Redesigning a minibinder against a Streptomyces NUDIX hydrolase

A histidine projects from a helix of this Streptomyces NUDIX hydrolase, with a glutamate-bearing loop and an exposed strand nearby. The starting design, a 64-residue minibinder, laid its sheet across this site.

Target sequence: MTERTDPMTWTLKSERPQPAGYLTVRCRTYVQPDGKDSEWDILHGSRTVALVAFTEDGRGILVRQFRPGPGKVLAELPGGMIEPGEEVLHAAARELLEETGYQAGSAEVVMRTYLASYATLVRYAVLARDCRKVAEPTPDAEEFVDPVTLSQDAYVDHLLGGEYTDADVGLAGLVAAGLLLRKP

Starting binder sequence: MKYLKEDNYLILATRDPEDPKRFKAFVYIVKGNKMRSETIEIYDPNGDIDDVLERALKIAKEEQ

Predicted starting complex, target first:
Amino acid sequence: MTERTDPMTWTLKSERPQPAGYLTVRCRTYVQPDGKDSEWDILHGSRTVALVAFTEDGRGILVRQFRPGPGKVLAELPGGMIEPGEEVLHAAARELLEETGYQAGSAEVVMRTYLASYATLVRYAVLARDCRKVAEPTPDAEEFVDPVTLSQDAYVDHLLGGEYTDADVGLAGLVAAGLLLRKP
Amino acid sequence: MKYLKEDNYLILATRDPEDPKRFKAFVYIVKGNKMRSETIEIYDPNGDIDDVLERALKIAKEEQ
């Protein structure tokens, strides 16, 4: 029995050991406290932002899109790269609007963190509230996204379930929103 | 839809589909780690979205 493929799924055509050039890896040599050299492959990248965003009536906003690494369609947090010189919260508002057509009534940075110990990428978590649909999405030509909303309960379940690539942002946003309860 | 960025302001304007001279300007204002937005309705007799963006920015700055 074959599981049905999400119609937004991309077809894997080929795979090779050498990168296409999208990811930048830099080799750094450090001098350790004992004086010995240590070489590390470092993933080099830009700042990014992702949003835990709620509509005026409390629904959570997601974007379904294919993720080449996992190789499947995931319900992702809206977000993207922060352009050089761009304010973090402007980038958050821009990405939310472009990908979903929503305008946030207010937003706040709730966490700044790193992607991984071997990466220069900094990730910003944004909590956005009172979001209203004000336009049709205008994704870039090579972006294929399907914005969706979930009830608050379903949204929390999704973010706790981890089937997206910004789980650290998702959890930070839920804590900041008061939706992730601590139970005795 | 078109936007304008200046300092801590981001302005986005959309044209009313039924009146080409009416616009909504969505203003995003960042202070520290927080952002708020507001909506300004603007009539422009020339239907010029670039003028609308500049006027919305001016209005938003004067309200601060």

All structures and binding outcomes here were computed, and none was measured at the bench. Each variant was made by changing the binder in the best design so far.

The first variant was K5R/F26Y. Binder K5, on the first strand, formed salt bridges with target E83 and E86, while binder F26, on the third, lay against target Q103 and V134. The variant probably bound about as strongly as the start and was not kept. Both new side chains retained those partners, suggesting that they did much the same jobs.

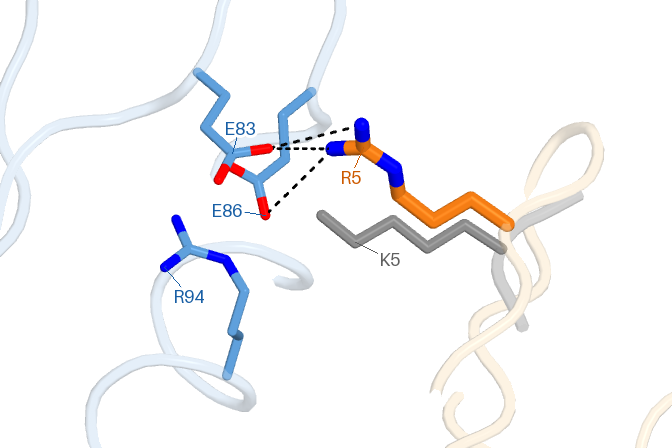
K5R beside target E83, E86 and R94, with the old side chain gray, the new one orange and target residues blue. Here and below, any dashes link polar atoms that lie close in one sampled model; only those that persist from model to model count as bonds in the text.

Y28R replaced a third-strand tyrosine that rested on target A93 and Q103. Predicted affinity was compromised, so tyrosine stayed. The variant could not be placed reliably on the target, but a charged, flexible side chain plausibly made a poor cover for the small, nonpolar A93.

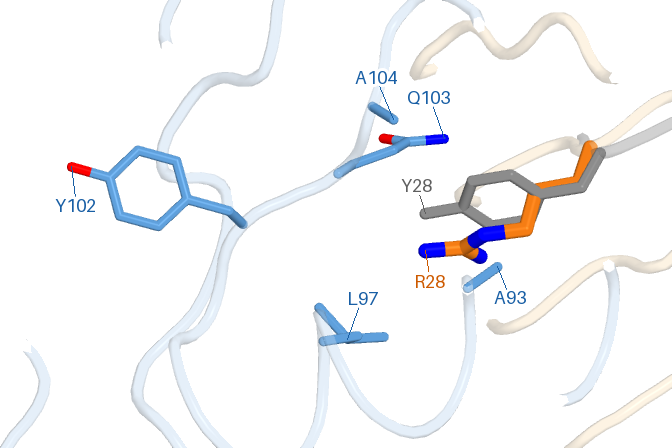
Y28R with target A93, L97, Y102, Q103 and A104.

K34A shortened a fourth-strand lysine that leaned on target E108. The complex was likely looser than with the starting design, and the change was dropped. No dependable pose emerged, so I can only infer that a long, positive side chain was useful beside that glutamate.

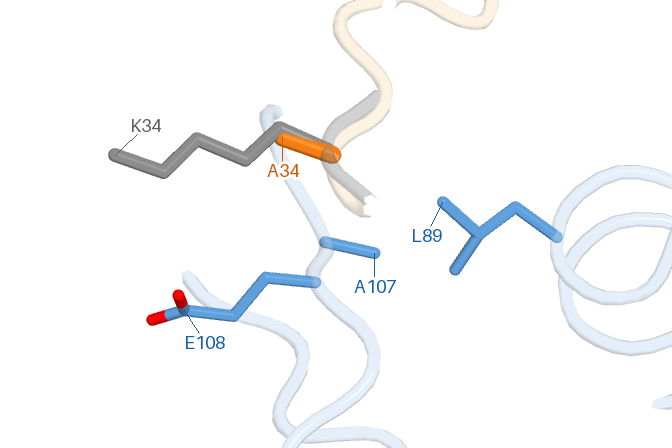
K34A with target L89, A107 and E108.

L12M changed a second-strand leucine that touched L97 on the target helix. This variant probably bound far more strongly, and it became the best design so far. Methionine kept that contact and also reached target R94, against which binder Y3 now settled too. Its longer, unbranched chain may have followed the helix surface better than leucine could.

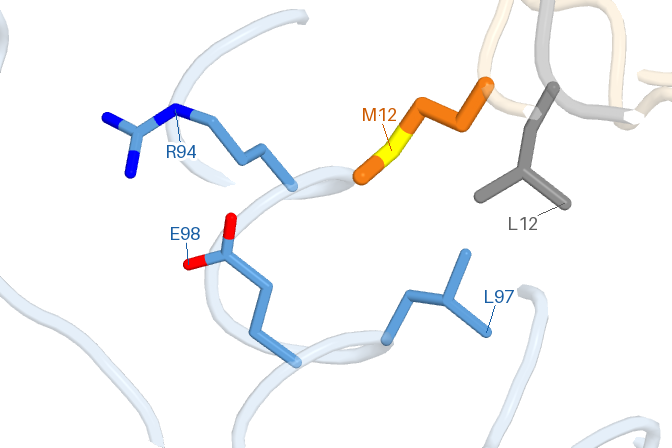
L12M with target R94, L97 and E98.

Y3R replaced that first-strand tyrosine, which hydrogen-bonded to target E83 and lay against target R94. Predicted affinity improved greatly, and the change was carried forward with L12M. The arginine formed salt bridges with target E83 and E86 while still lying along R94. Pairing with the acidic loop apparently outweighed the cost of bringing like charges together.

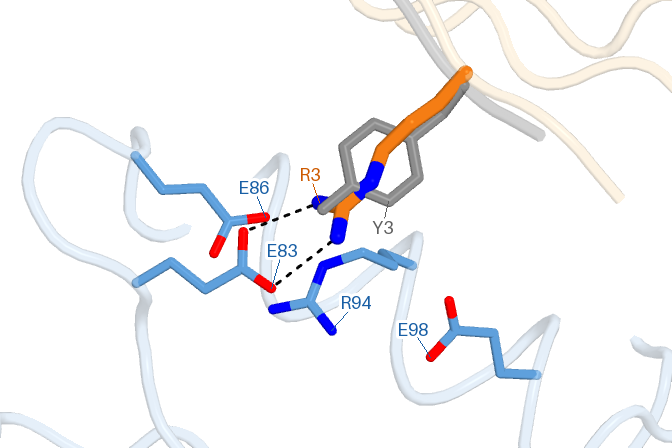
Y3R with target E83, E86, R94 and E98.

N8Y altered a binder loop asparagine whose backbone hydrogen-bonded to target H90. The complex was likely far looser than with the best design so far, so asparagine remained. There was no trustworthy pose to inspect. Asparagine readily adopts turn conformations that most residues find awkward, and a bulky tyrosine may have distorted the loop presenting that backbone.

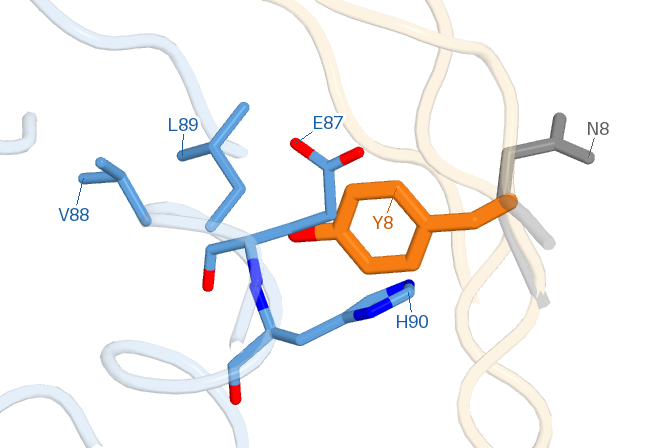
N8Y laid onto the earlier design's pose, with target E87, V88, L89 and H90.

M12Q exchanged the methionine lying across target R94 and L97 for a polar residue of similar length. The variant probably bound far less strongly and was set aside. Glutamine touched L97 but no longer R94. Since leucine had also fared worse than methionine, the position seemed to need reach and nonpolar character together.

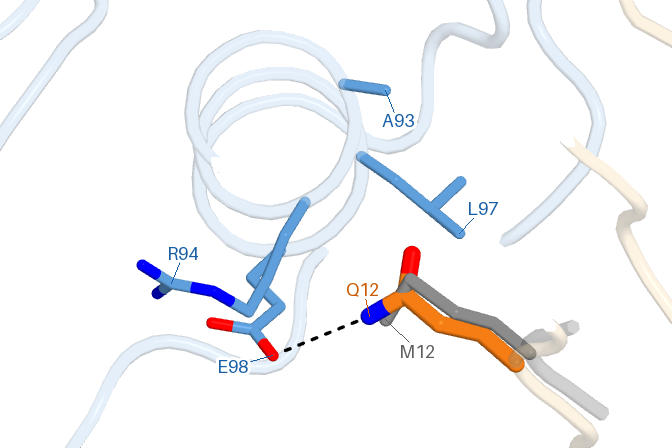
M12Q with target A93, R94, L97 and E98.

Next came K5R/Y28F. By now binder K5 hydrogen-bonded to the backbone of target G85, and binder Y28 still rested on target A93 and Q103. Predicted affinity improved, and both changes were kept. The new arginine bridged to target E83 and E86, while the phenylalanine added contact with target L97 and a backbone hydrogen bond to target H90. On the fourth strand, binder M35 gained contact with target S106, and binder S37 traded a hydrogen bond to the backbone of target G105 for one to Q103. Better charge pairing, a less polar ring against the helix, or both could explain the gain.

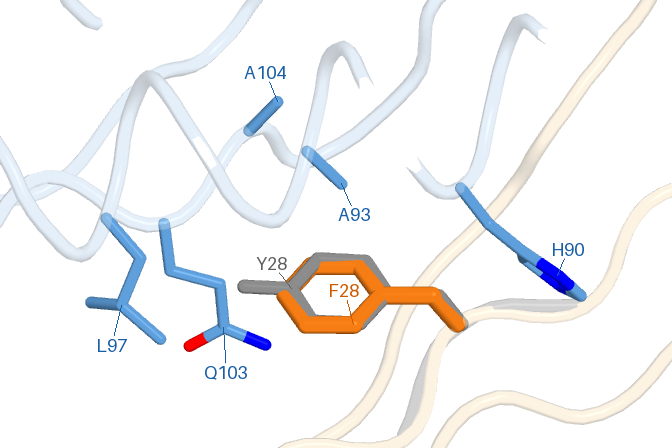
Y28F with target H90, A93, L97, Q103 and A104.

M1F changed the binder's N-terminal residue, which touched target L97. The complex was likely about as tight as before, and methionine stayed. The ring spread onto target E98, A135 and T138 as well, but extra contact from a potentially mobile chain end may have been worth little.

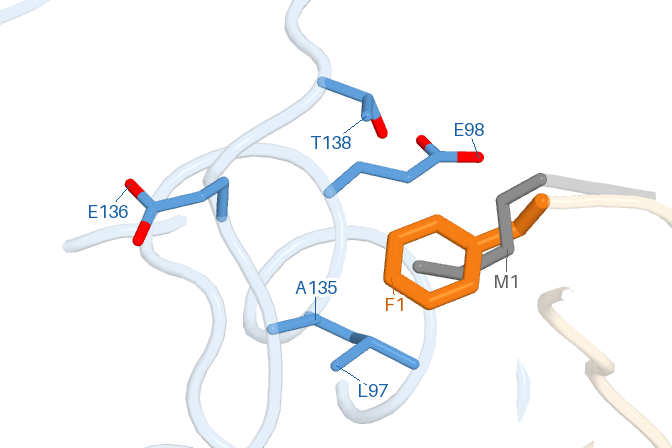
M1F with target L97, E98, A135, E136 and T138.

V30E/E38Q changed a third-strand valine nestled against target L89 and H90, and a fourth-strand glutamate whose backbone hydrogen-bonded to target Q103. The variant probably bound far less strongly, and neither change was kept. Binder Q38 preserved the backbone bond. Binder E30 kept the valine's neighbours but brought its charge near target E87, and binder L10 lost its backbone hydrogen bond to target H90. I suspect repulsion and the cost of burying a carboxylate, although V30E was not tested alone.

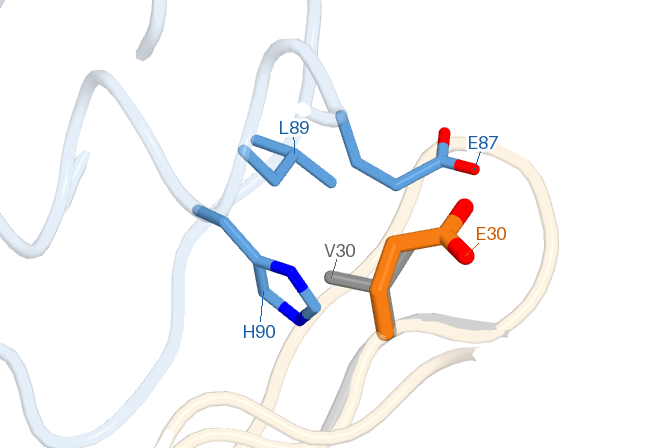
V30E with target E87, L89 and H90.

M35Y replaced a fourth-strand methionine that sat among target L89, A93, S106 and A107 and paired its backbone with A107. Predicted affinity was essentially unaltered, so methionine was retained. Tyrosine lay along target A104 to A107 and hydrogen-bonded to the A104 backbone, but gave up the A93 contact and the A107 pairing. Elsewhere some packing was gained, while losses included the salt bridge from binder R3 to target E86. These shifts may have cancelled out.

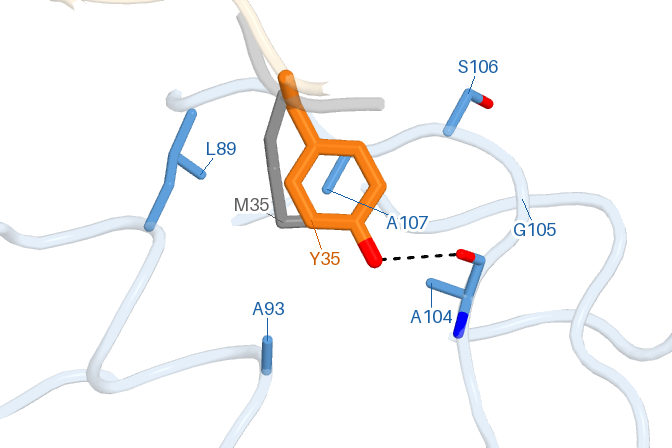
M35Y with target L89, A93 and A104 to A107.

L10T changed a second-strand leucine that met target H90 through both side-chain packing and a backbone hydrogen bond. The complex was likely far looser, and leucine stayed. Threonine still touched the histidine, but a side-chain hydrogen bond replaced the backbone one, and binder R5 lost its salt bridge to target E86. A small polar residue was apparently no substitute for leucine's broader nonpolar cover.

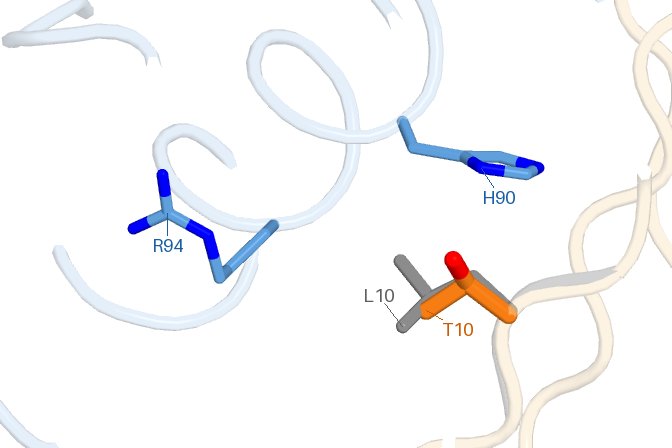
L10T with target H90 and R94.

R3K swapped the first-strand arginine that bridged to target E83 and E86 and lay along target R94. The variant probably bound about as strongly, and arginine was kept. Lysine held on to E83 and R94 but not E86, suggesting that a long, positive side chain reaching E83 was sufficient here.

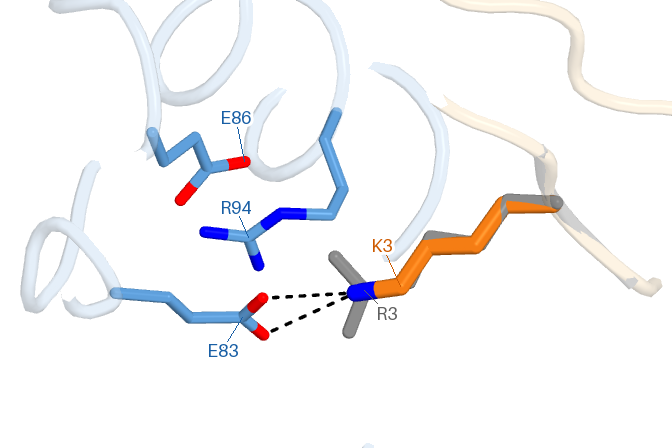
R3K with target E83, E86 and R94.

F26W enlarged the third-strand ring, which now rested on target L97, Q103 and V134. Predicted affinity was about the same, and the change was not adopted. Tryptophan added contact with target A135, while binder E38 lost its backbone bond to target Q103. As with tyrosine earlier, this spot seemed to accommodate a larger aromatic without rewarding it.

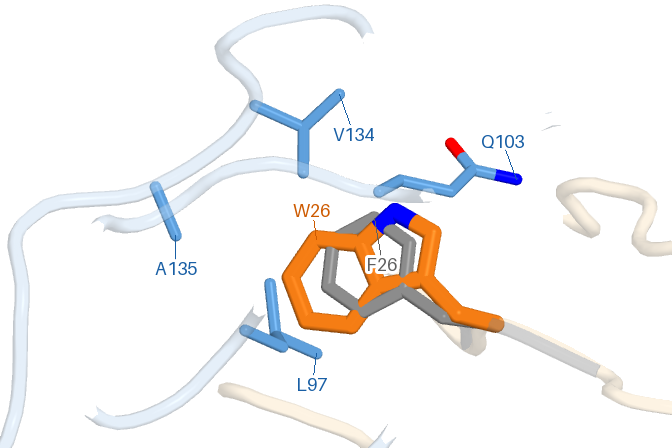
F26W with target L97, Q103, V134 and A135.

Y9H/F28Y changed a second-strand tyrosine that only grazed target H90, and restored the hydroxyl to the ring lying on target A93, L97 and Q103. The complex was likely looser, so both changes were dropped. Binder H9 remained peripheral, whereas binder Y28 lost the contact with target L97 and the backbone bond to target H90. Binder M35 and S37 also lost their contacts with target S106 and Q103, respectively. This reversal of earlier gains pointed toward phenylalanine at position 28, though an effect of Y9H could not be excluded.

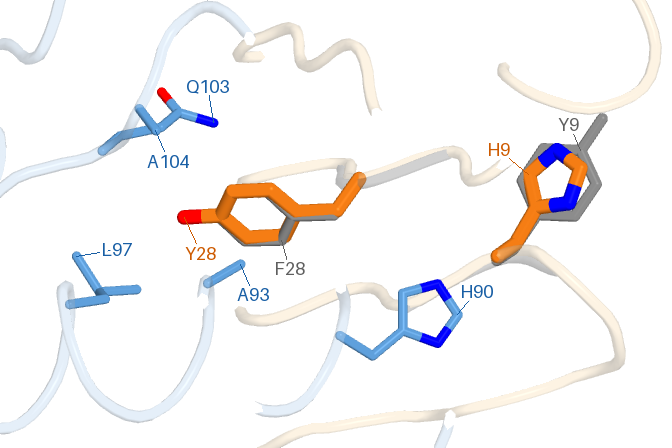
F28Y and Y9H with target H90, A93, L97, Q103 and A104.

R36H replaced a fourth-strand arginine that made only glancing contact with target G105 and S106. The variant probably bound about as strongly and was not carried forward. Histidine was just as marginal, so this side chain presumably contributed little to the interface.

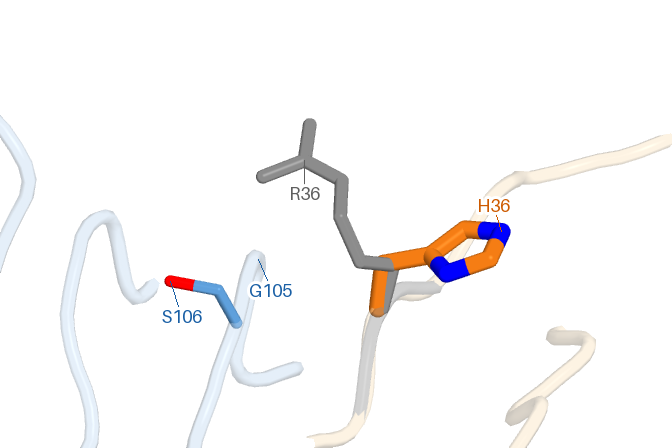
R36H with target G105 and S106.

K34R changed the fourth-strand lysine, which at this stage merely brushed target L89, A107 and E108. Predicted affinity was effectively unaltered, and lysine stayed. Arginine lay against E108 and formed a salt bridge with it, perhaps too exposed to water to add much. Either long, basic residue seemed to serve where alanine had not, though the contacts alone did not fully explain why.

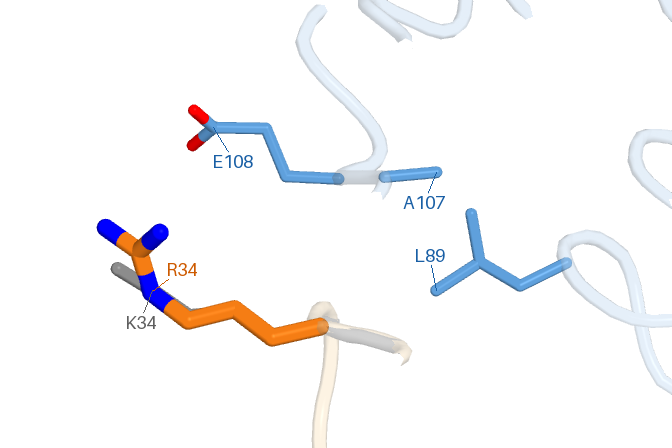
K34R with target L89, A107 and E108.

The best design overall carried Y3R/K5R/L12M/Y28F. It was predicted to bind far more strongly than the start, with a confidently modelled interface.

Final binder sequence: MKRLREDNYLIMATRDPEDPKRFKAFVFIVKGNKMRSETIEIYDPNGDIDDVLERALKIAKEEQ

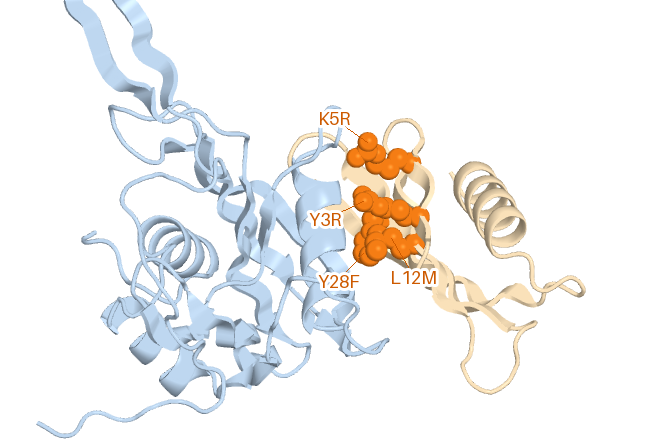
The whole final complex, with the target pale blue, the binder pale orange and the side chains that differ from the start as orange spheres.

Taken together, the predictions favored a binder that covered the target helix with nonpolar side chains: leucine at 10 and valine at 30 around target H90, methionine at 12 across target R94, L97 and E98, and an aromatic ring at 28, probably best as phenylalanine, over target A93 and L97. They favored arginine or lysine at binder positions 3 and 5, facing the loop bearing target E83 and E86, and at 34, beside target E108. Backbone hydrogen bonds completed the modelled interface, with binder N8, L10 and F28 engaging target H90, and binder N33, M35 and S37 pairing with target V109, A107 and G105.

Binder positions 1, 26, 35 and 36 tolerated the changes tried, but added contact there brought no predicted gain. The predictions argued against polar residues at binder positions 10 and 12, a bulky ring at 8, arginine at 28, trimming 34 to alanine and, less certainly, a negative charge at 30 next to target E87.